# Residue replacements in a nanobody against a RelE/ParE family toxin

The target was a RelE/ParE family toxin from a type II toxin-antitoxin system of Actinomycetota.

Target sequence: MNPTDVELHDEIEAWLSRLGQRDWDRVAVIIDRLATSGAAVRMPLSRSLGDGLFELRFTLRQTARRITYRFTKDGRIVLLTTFRKQRGNERHEVARAKRVAAQCAIEYP

Starting sequence of the binder, a 121-residue nanobody: AVQLQASGGGFVQPGGSLRLSCAASGFKVDLWTMGWFRQAPGKEREFVSSITGGDGSTNYADSVKGRFTISRDNSKNTVYLQMNSLRAEDTATYYCAKPRRLLDSTTYGYWGQGTQVTVSS

The two are predicted to dock like this:
Amino acid sequence: MNPTDVELHDEIEAWLSRLGQRDWDRVAVIIDRLATSGAAVRMPLSRSLGDGLFELRFTLRQTARRITYRFTKDGRIVLLTTFRKQRGNERHEVARAKRVAAQCAIEYP
Amino acid sequence: AVQLQASGGGFVQPGGSLRLSCAASGFKVDLWTMGWFRQAPGKEREFVSSITGGDGSTNYADSVKGRFTISRDNSKNTVYLQMNSLRAEDTATYYCAKPRRLLDSTTYGYWGQGTQVTVSS
């Protein structure tokens, strides 16, 4: 099984760079699971948001965390946005992620 | 696009020092394990050193421990290999490399152009 290449959009790079080591280790394991599983990853870890956009779902420091991502035409994974899941914020965050994904797809079809 | 540019090689006398640089673009070096490898004529490419993403833990091949030091400068997005006490057997083309996955420290999928290090009297 060939592992899937992972690319990090600017927001994800910035966020990962701010994490403490313990949090970084936890998030890296989750990203690696996605890379190993690729398109086969399913609930509860991943959910489709429509339009080729997906979200990783996990807990970090007792808070629900989401990372949105897409696949490129050549099969690479691009992680796009991240947010803490809070009551009432998901619609705005999904809309934002879709805008970021659209811009990303222009540069990396 | 991921690009890696190795430089800093040259000719040096035994016992001398060189510092190799690997300038990276398309990703952040502090988030990924980065590796140095070398290949002498007629030999297989071999691991020299790595620095892990995140905490920056380092690993060295036994043949270079105590003589070589890997480091990085995150503001310049560059990885370094400081090579001291050089020996004739260190003569090789040196390559820097990046894995395809964040936690993979053994399977490298992106390679820079090599830089030649020649240790001779």

The site on the target included an N-terminal loop and strand (Pro3 to Leu8) and a helical surface bearing Glu13, Leu16, Ser17, Gln21, Trp24 and Asp32. In the starting design, the binder's CDR1 loop lay against Glu13, CDR2 reached Gln21, and CDR3 spanned the region from Asp5 to Asp32. Residues are numbered sequentially along each chain, without an antibody numbering scheme. All structures and outcomes were computed, and none was measured experimentally.

## Trial 1. Phe27Glu + Gly53Leu

With Phe27Glu + Gly53Leu, the binder's predicted hold on the target loosened greatly. Phe27 in CDR1 had only grazed target Glu13, as Gly53 in CDR2 had grazed target Trp24. The variant could not be placed reliably. Charge repulsion near Glu13 or crowding near Trp24 was plausible, but the two replacements were not separated.

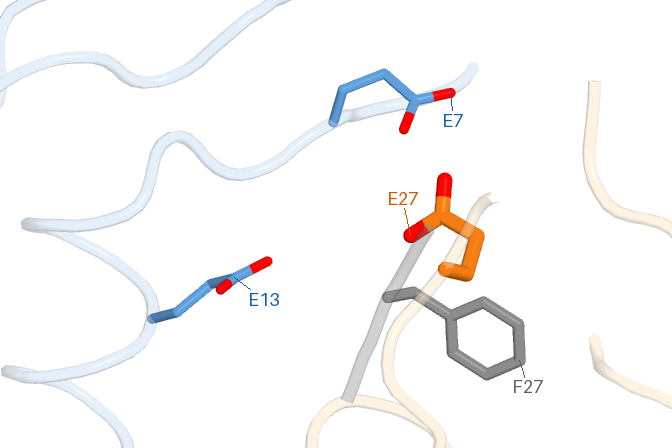
Phe27Glu is shown with the old side chain in gray, the new one in orange, and target Glu7 and Glu13 in blue. Dashes in these pictures mark polar contacts in a single prediction; the discussion ignores those that don't recur across predictions.

## Trial 2. Gly54Arg

For the Gly54Arg variant, the predicted strength of binding stayed about the same. This CDR2 glycine had made marginal contact with target Gln21 and Trp24. Arginine rested against Ser17 and Trp24 and hydrogen-bonded to the Leu19 backbone. These added contacts brought no evident benefit, and glycine was kept.

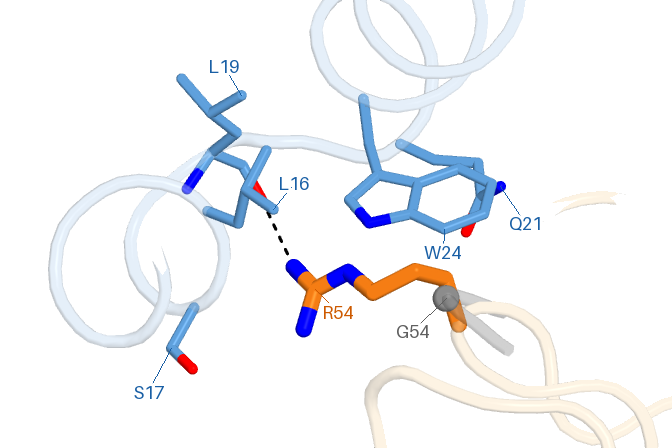
Gly54Arg is shown with target Leu16, Ser17, Leu19, Gln21 and Trp24.

## Trial 3. Gly54Thr

Once Gly54Thr was in the sequence, computed affinity was essentially unchanged. Threonine hydrogen-bonded to target Gln21 and leaned on Trp24, both scarcely reached by glycine. A small branched side chain apparently fitted, but it was not adopted.

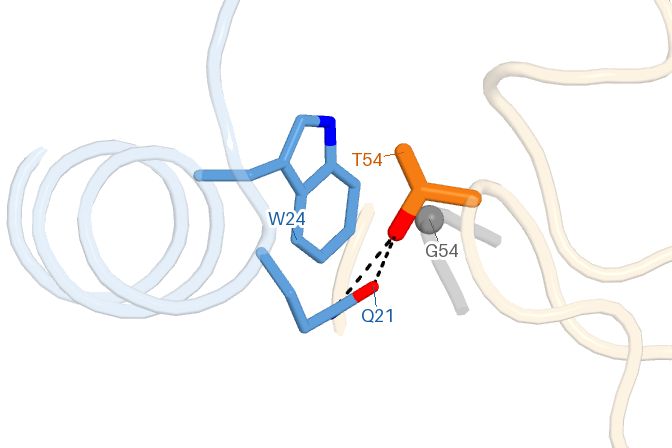
Gly54Thr is shown with target Gln21 and Trp24.

## Trial 4. Phe27Tyr

Variant Phe27Tyr was predicted to be affinity-lowering. It added only a hydroxyl to a CDR1 ring at the fringe of target Glu13, yet no dependable binding arrangement emerged. The contacts did not explain the loss, although phenylalanine may have supported the shape of the loop.

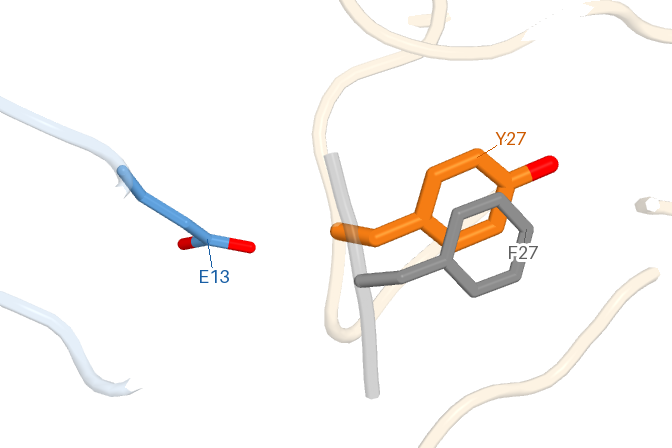
Phe27Tyr is shown with target Glu13.

## Trial 5. Lys28Tyr + Asp55Thr

With Lys28Tyr + Asp55Thr, the modelled hold on the target weakened sharply. Lys28 in CDR1 had lain against target Glu13 and hydrogen-bonded to it through its backbone, while the backbone of Asp55 in CDR2 had bonded to target Gln21. The variant's position was uncertain. Losing a positive charge near Glu13 may have mattered, but neither replacement was tested alone.

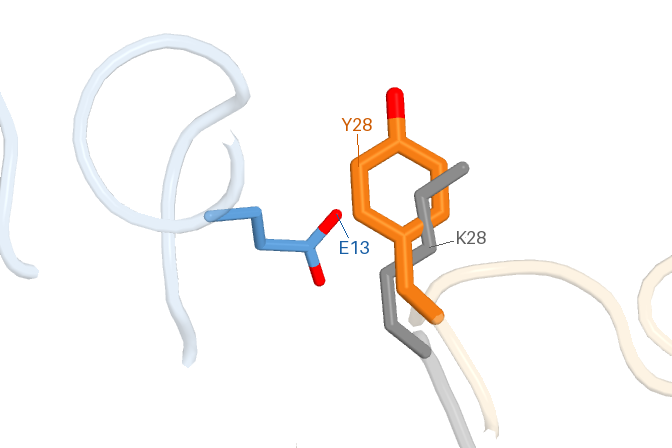
Lys28Tyr is shown with target Glu13.

## Trial 6. Leu102His

For the Leu102His variant, the expected strength of binding shrank greatly. Leu102 in CDR3 had made a hydrophobic contact with target Ile31, whereas histidine gave no trustworthy complex. A polar, flat ring probably suited this nonpolar patch poorly. The starting sequence remained the working design.

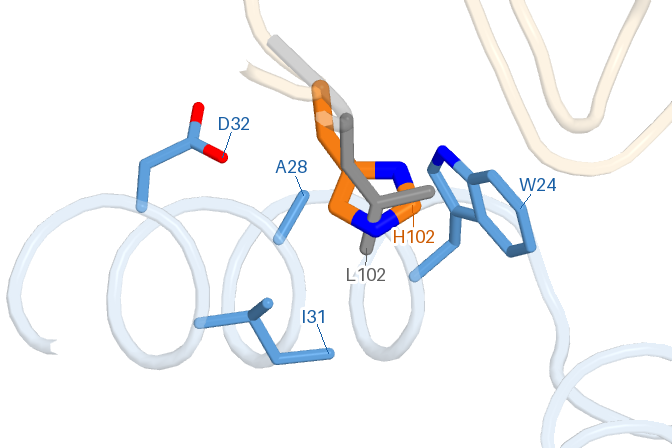
Leu102His is shown with target Trp24, Ala28, Ile31 and Asp32.

## Trial 7. Leu31Asn

Once Leu31Asn was in the sequence, predicted affinity was higher. Leucine in CDR1 had simply rested against target Glu13 and Leu16. Asparagine kept the Leu16 contact and hydrogen-bonded to Ser17, Trp24, and both the backbone and side chain of Glu13. Its amide, a donor as well as an acceptor, apparently matched these polar groups.

Nearby, binder Asp30 and Trp32 gained hydrogen bonds to target Ser17 and Glu13, respectively, although binder Tyr110 lost its bond to target Asp5. This variant became the working design.

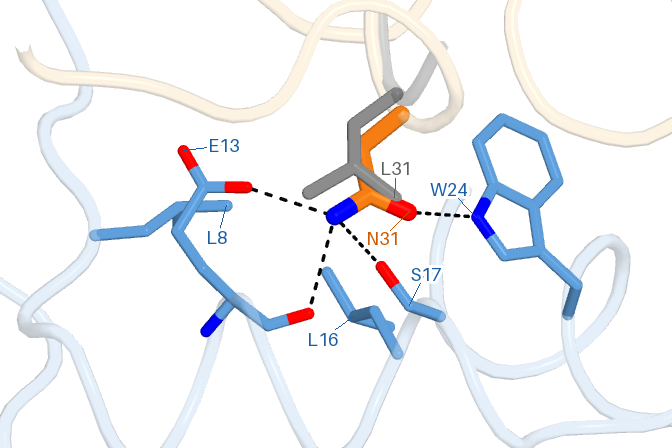
Leu31Asn is shown with target Leu8, Glu13, Leu16, Ser17 and Trp24.

## Trial 8. Trp32His

Variant Trp32His was computed to be affinity-enhancing. The CDR1 tryptophan had covered target Val6 and Leu8 and hydrogen-bonded to Glu13. Histidine retained that bond and settled against Glu13 itself. Binder Lys28 gained contact with target Ala14 and Ser17, and binder Leu102 with target Trp24.

The smaller ring may have let the loops sit closer, although some hydrogen bonds disappeared, including the backbone link from binder Arg100 to target Val6. His32 was carried forward with Asn31.

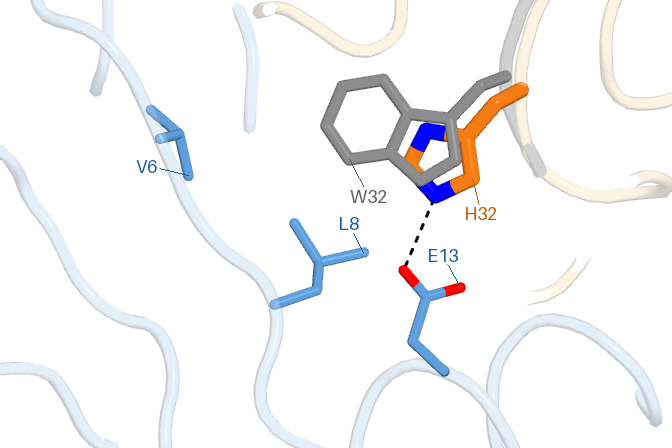
Trp32His is shown with target Val6, Leu8 and Glu13.

## Trial 9. Gly26Glu + Lys28Gly

With Gly26Glu + Lys28Gly, the binder's predicted hold became far looser. Glu26 reached target Tyr108 with a hydrogen bond, where glycine had merely skirted Glu13. Gly28 preserved the backbone bond to target Glu13 but gave up lysine's packing against Glu13, Ala14 and Ser17. Binder Asp30 also came close to the like-charged Glu13. Together, the replacements made CDR1 more negative, which probably suited this acidic spot poorly. Neither was kept.

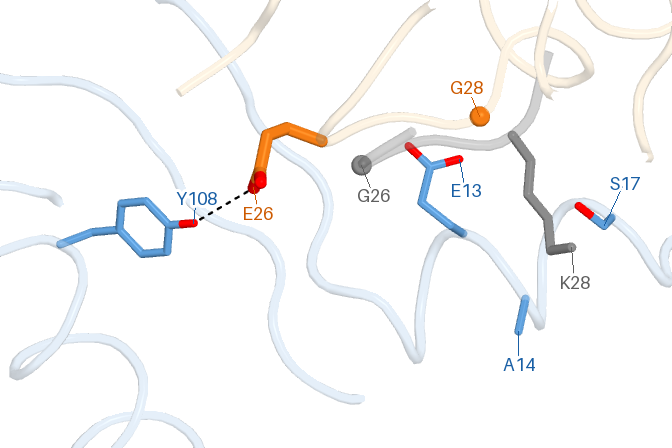
Gly26Glu + Lys28Gly is shown with target Glu13, Ala14, Ser17 and Tyr108.

## Trial 10. Pro99Ala + Arg101Thr

For the Pro99Ala + Arg101Thr variant, the modelled strength of binding grew. In CDR3, Arg101 had touched target Pro3 and formed a salt bridge with Asp32. The shorter threonine hydrogen-bonded to Asp32 and fitted against Pro3, Asp32 and Ala35. Position 99 had no lasting target contact before or after.

Binder Lys98 and Arg100 both gained hydrogen bonds to the backbone of target Val6. The compact threonine, the removal of proline's constraint, or both may have improved the seating of the loop. The pair entered the working design.

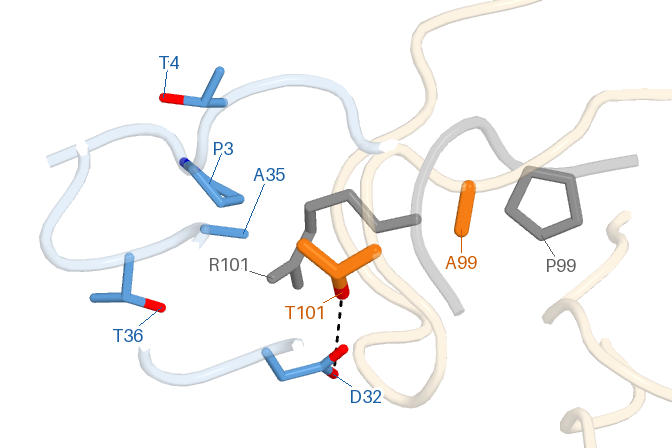
Pro99Ala + Arg101Thr is shown with target Pro3, Thr4, Asp32, Ala35 and Thr36.

## Trial 11. Arg100Asn

Once Arg100Asn was in the sequence, expected affinity was lower. Asparagine kept this CDR3 position's backbone bond to target Val6 and added a bond to the Pro3 backbone, but lost the salt bridge with Asp5. Binder Lys98 paired with Asp5 instead, apparently without making up the deficit, and binder Asn31 lost its bonds to target Glu13. Arginine was retained.

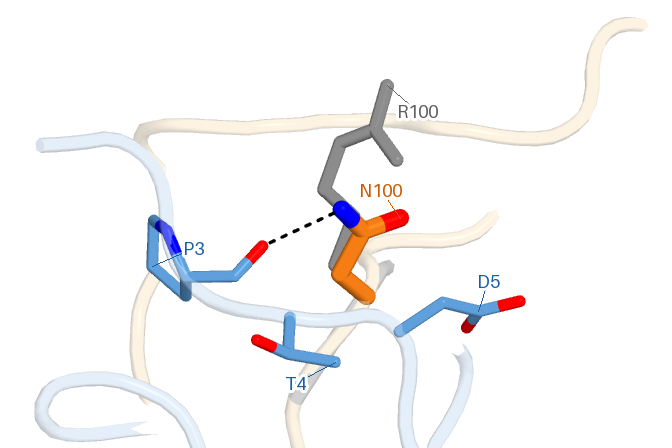
Arg100Asn is shown with target Pro3, Thr4 and Asp5.

## Trial 12. Gly54Lys

Variant Gly54Lys was predicted to be roughly affinity-preserving. Unlike glycine, lysine stretched along target Leu19, Gly20, Gln21 and Trp24 and hydrogen-bonded to the backbones of Ser17 and Leu19. As with arginine and threonine, the cost of ordering and desolvating a polar side chain may have offset the new contacts. The working design did not change.

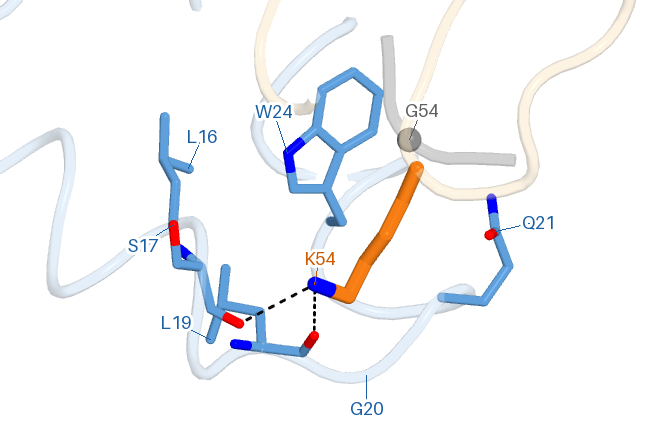
Gly54Lys is shown with target Leu16, Ser17, Leu19, Gly20, Gln21 and Trp24.

## Trial 13. Arg100Gly

With Arg100Gly, the computed hold on the target loosened greatly. The backbone bond to target Val6 survived, but the Asp5 salt bridge and the packing against Pro3 and Asp5 vanished. The binder shifted, and its Thr101 no longer lay against target Asp32 and Ala35. Together with Arg100Asn, this suggested that the long, charged side chain anchored CDR3. Arginine again stayed.

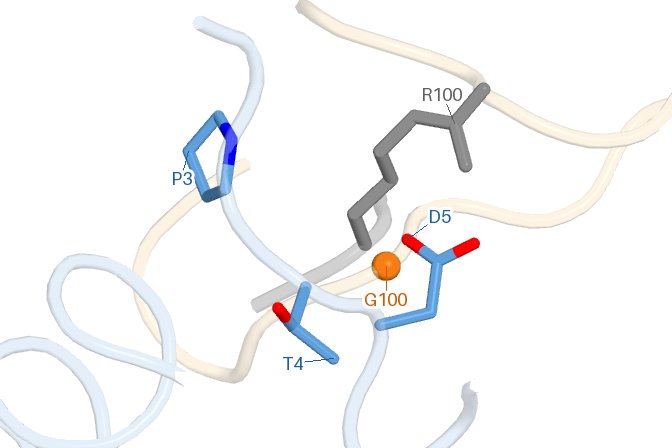
Arg100Gly is shown with target Pro3, Thr4 and Asp5.

## Trial 14. Asn31Leu + Asp55Gly

For the Asn31Leu + Asp55Gly variant, the predicted strength of binding persisted at about the same level. Leu31 exchanged asparagine's hydrogen bonds for packing against target Leu8, Glu13 and Leu16, while Gly55 kept the backbone bond to target Gln21. Binder Lys28 and His32 lost their bonds to Glu13.

Given the earlier gain from Leu31Asn, the contacts did not readily explain this result. Gly55 may have compensated, or the intervening replacements may have made leucine more acceptable. The pair was not adopted.

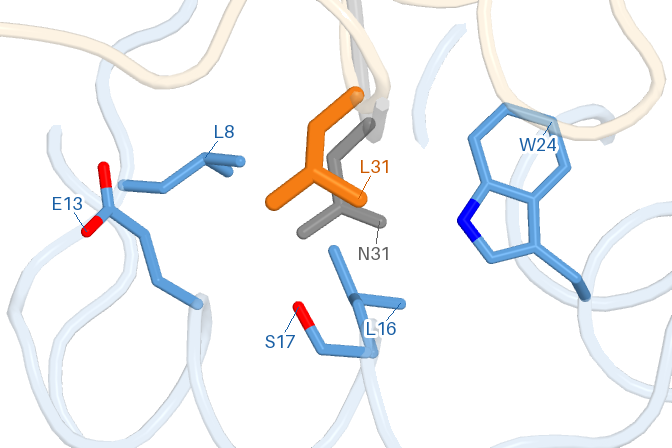
Asn31Leu is shown with target Leu8, Glu13, Leu16, Ser17 and Trp24.

## Trial 15. Asn31Lys

Once Asn31Lys was in the sequence, modelled affinity fell. Lysine lay across target Leu8, Glu13, Leu16 and Ser17 and bonded to Ser17, but lacked asparagine's bonds to Glu13 and Trp24. Binder Lys28 and His32 also lost their bonds to Glu13. Despite its complementary charge, lysine formed no salt bridge and may have been costly to bury beside the target's leucines. Asparagine was kept.

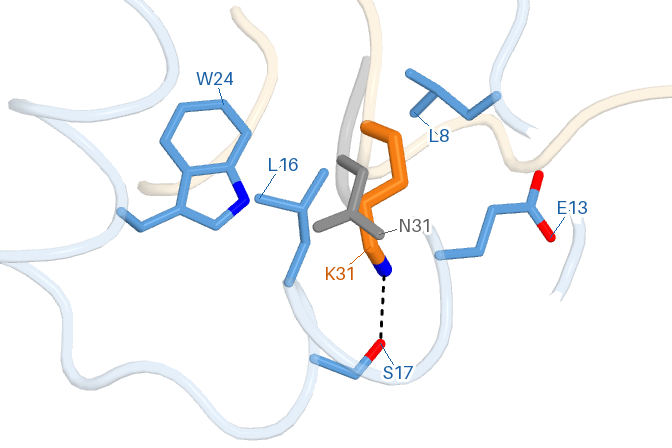
Asn31Lys is shown with target Leu8, Glu13, Leu16, Ser17 and Trp24.

## Trial 16. Asp30Arg

Variant Asp30Arg was computed to be approximately affinity-preserving. The CDR1 aspartate had hydrogen-bonded to target Ser17, whereas arginine rested against it. Neither that bond nor the sign of the charge appeared decisive, and the replacement was not carried forward.

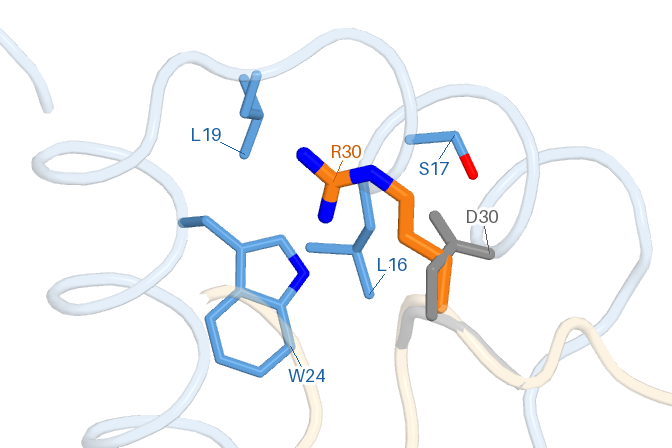
Asp30Arg is shown with target Leu16, Ser17, Leu19 and Trp24.

## The final design and the target's preferences

The best design was that of trial 10, carrying Leu31Asn + Trp32His + Pro99Ala + Arg101Thr. It was predicted to bind far better than the starting design, and its interface was modelled with confidence.

Final sequence: AVQLQASGGGFVQPGGSLRLSCAASGFKVDNHTMGWFRQAPGKEREFVSSITGGDGSTNYADSVKGRFTISRDNSKNTVYLQMNSLRAEDTATYYCAKARTLLDSTTYGYWGQGTQVTVSS

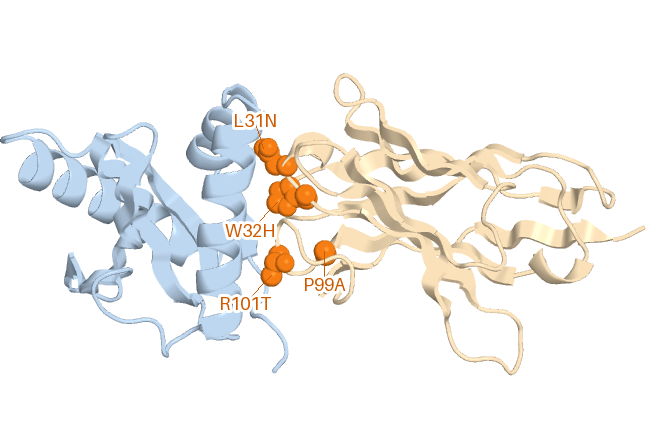
The final complex is shown with the target in pale blue, the binder in pale orange, and side chains differing from the start as orange spheres.

In CDR1, the predictions favored compact hydrogen-bonding side chains facing target Glu13: histidine at 32 and asparagine at 31, although leucine at 31 was tolerated alongside Gly55. In CDR3, they favored arginine at 100 to pair with target Asp5, and threonine at 101 against target Asp32, tested only together with Ala99. Hydrophobic Leu102 and the unvaried Leu103 covered the target patch of Trp24, Ala28, Val29 and Ile31 while their backbones bonded to Asp32.

The predictions disfavored lysine at binder position 31, histidine at 102, short neutral residues at 100, and every variant that replaced Phe27 or Lys28, although Lys28 was changed only in paired replacements. Binder positions 30 and 54 accepted larger side chains without benefit, so additional contacts alone did not ensure stronger predicted binding.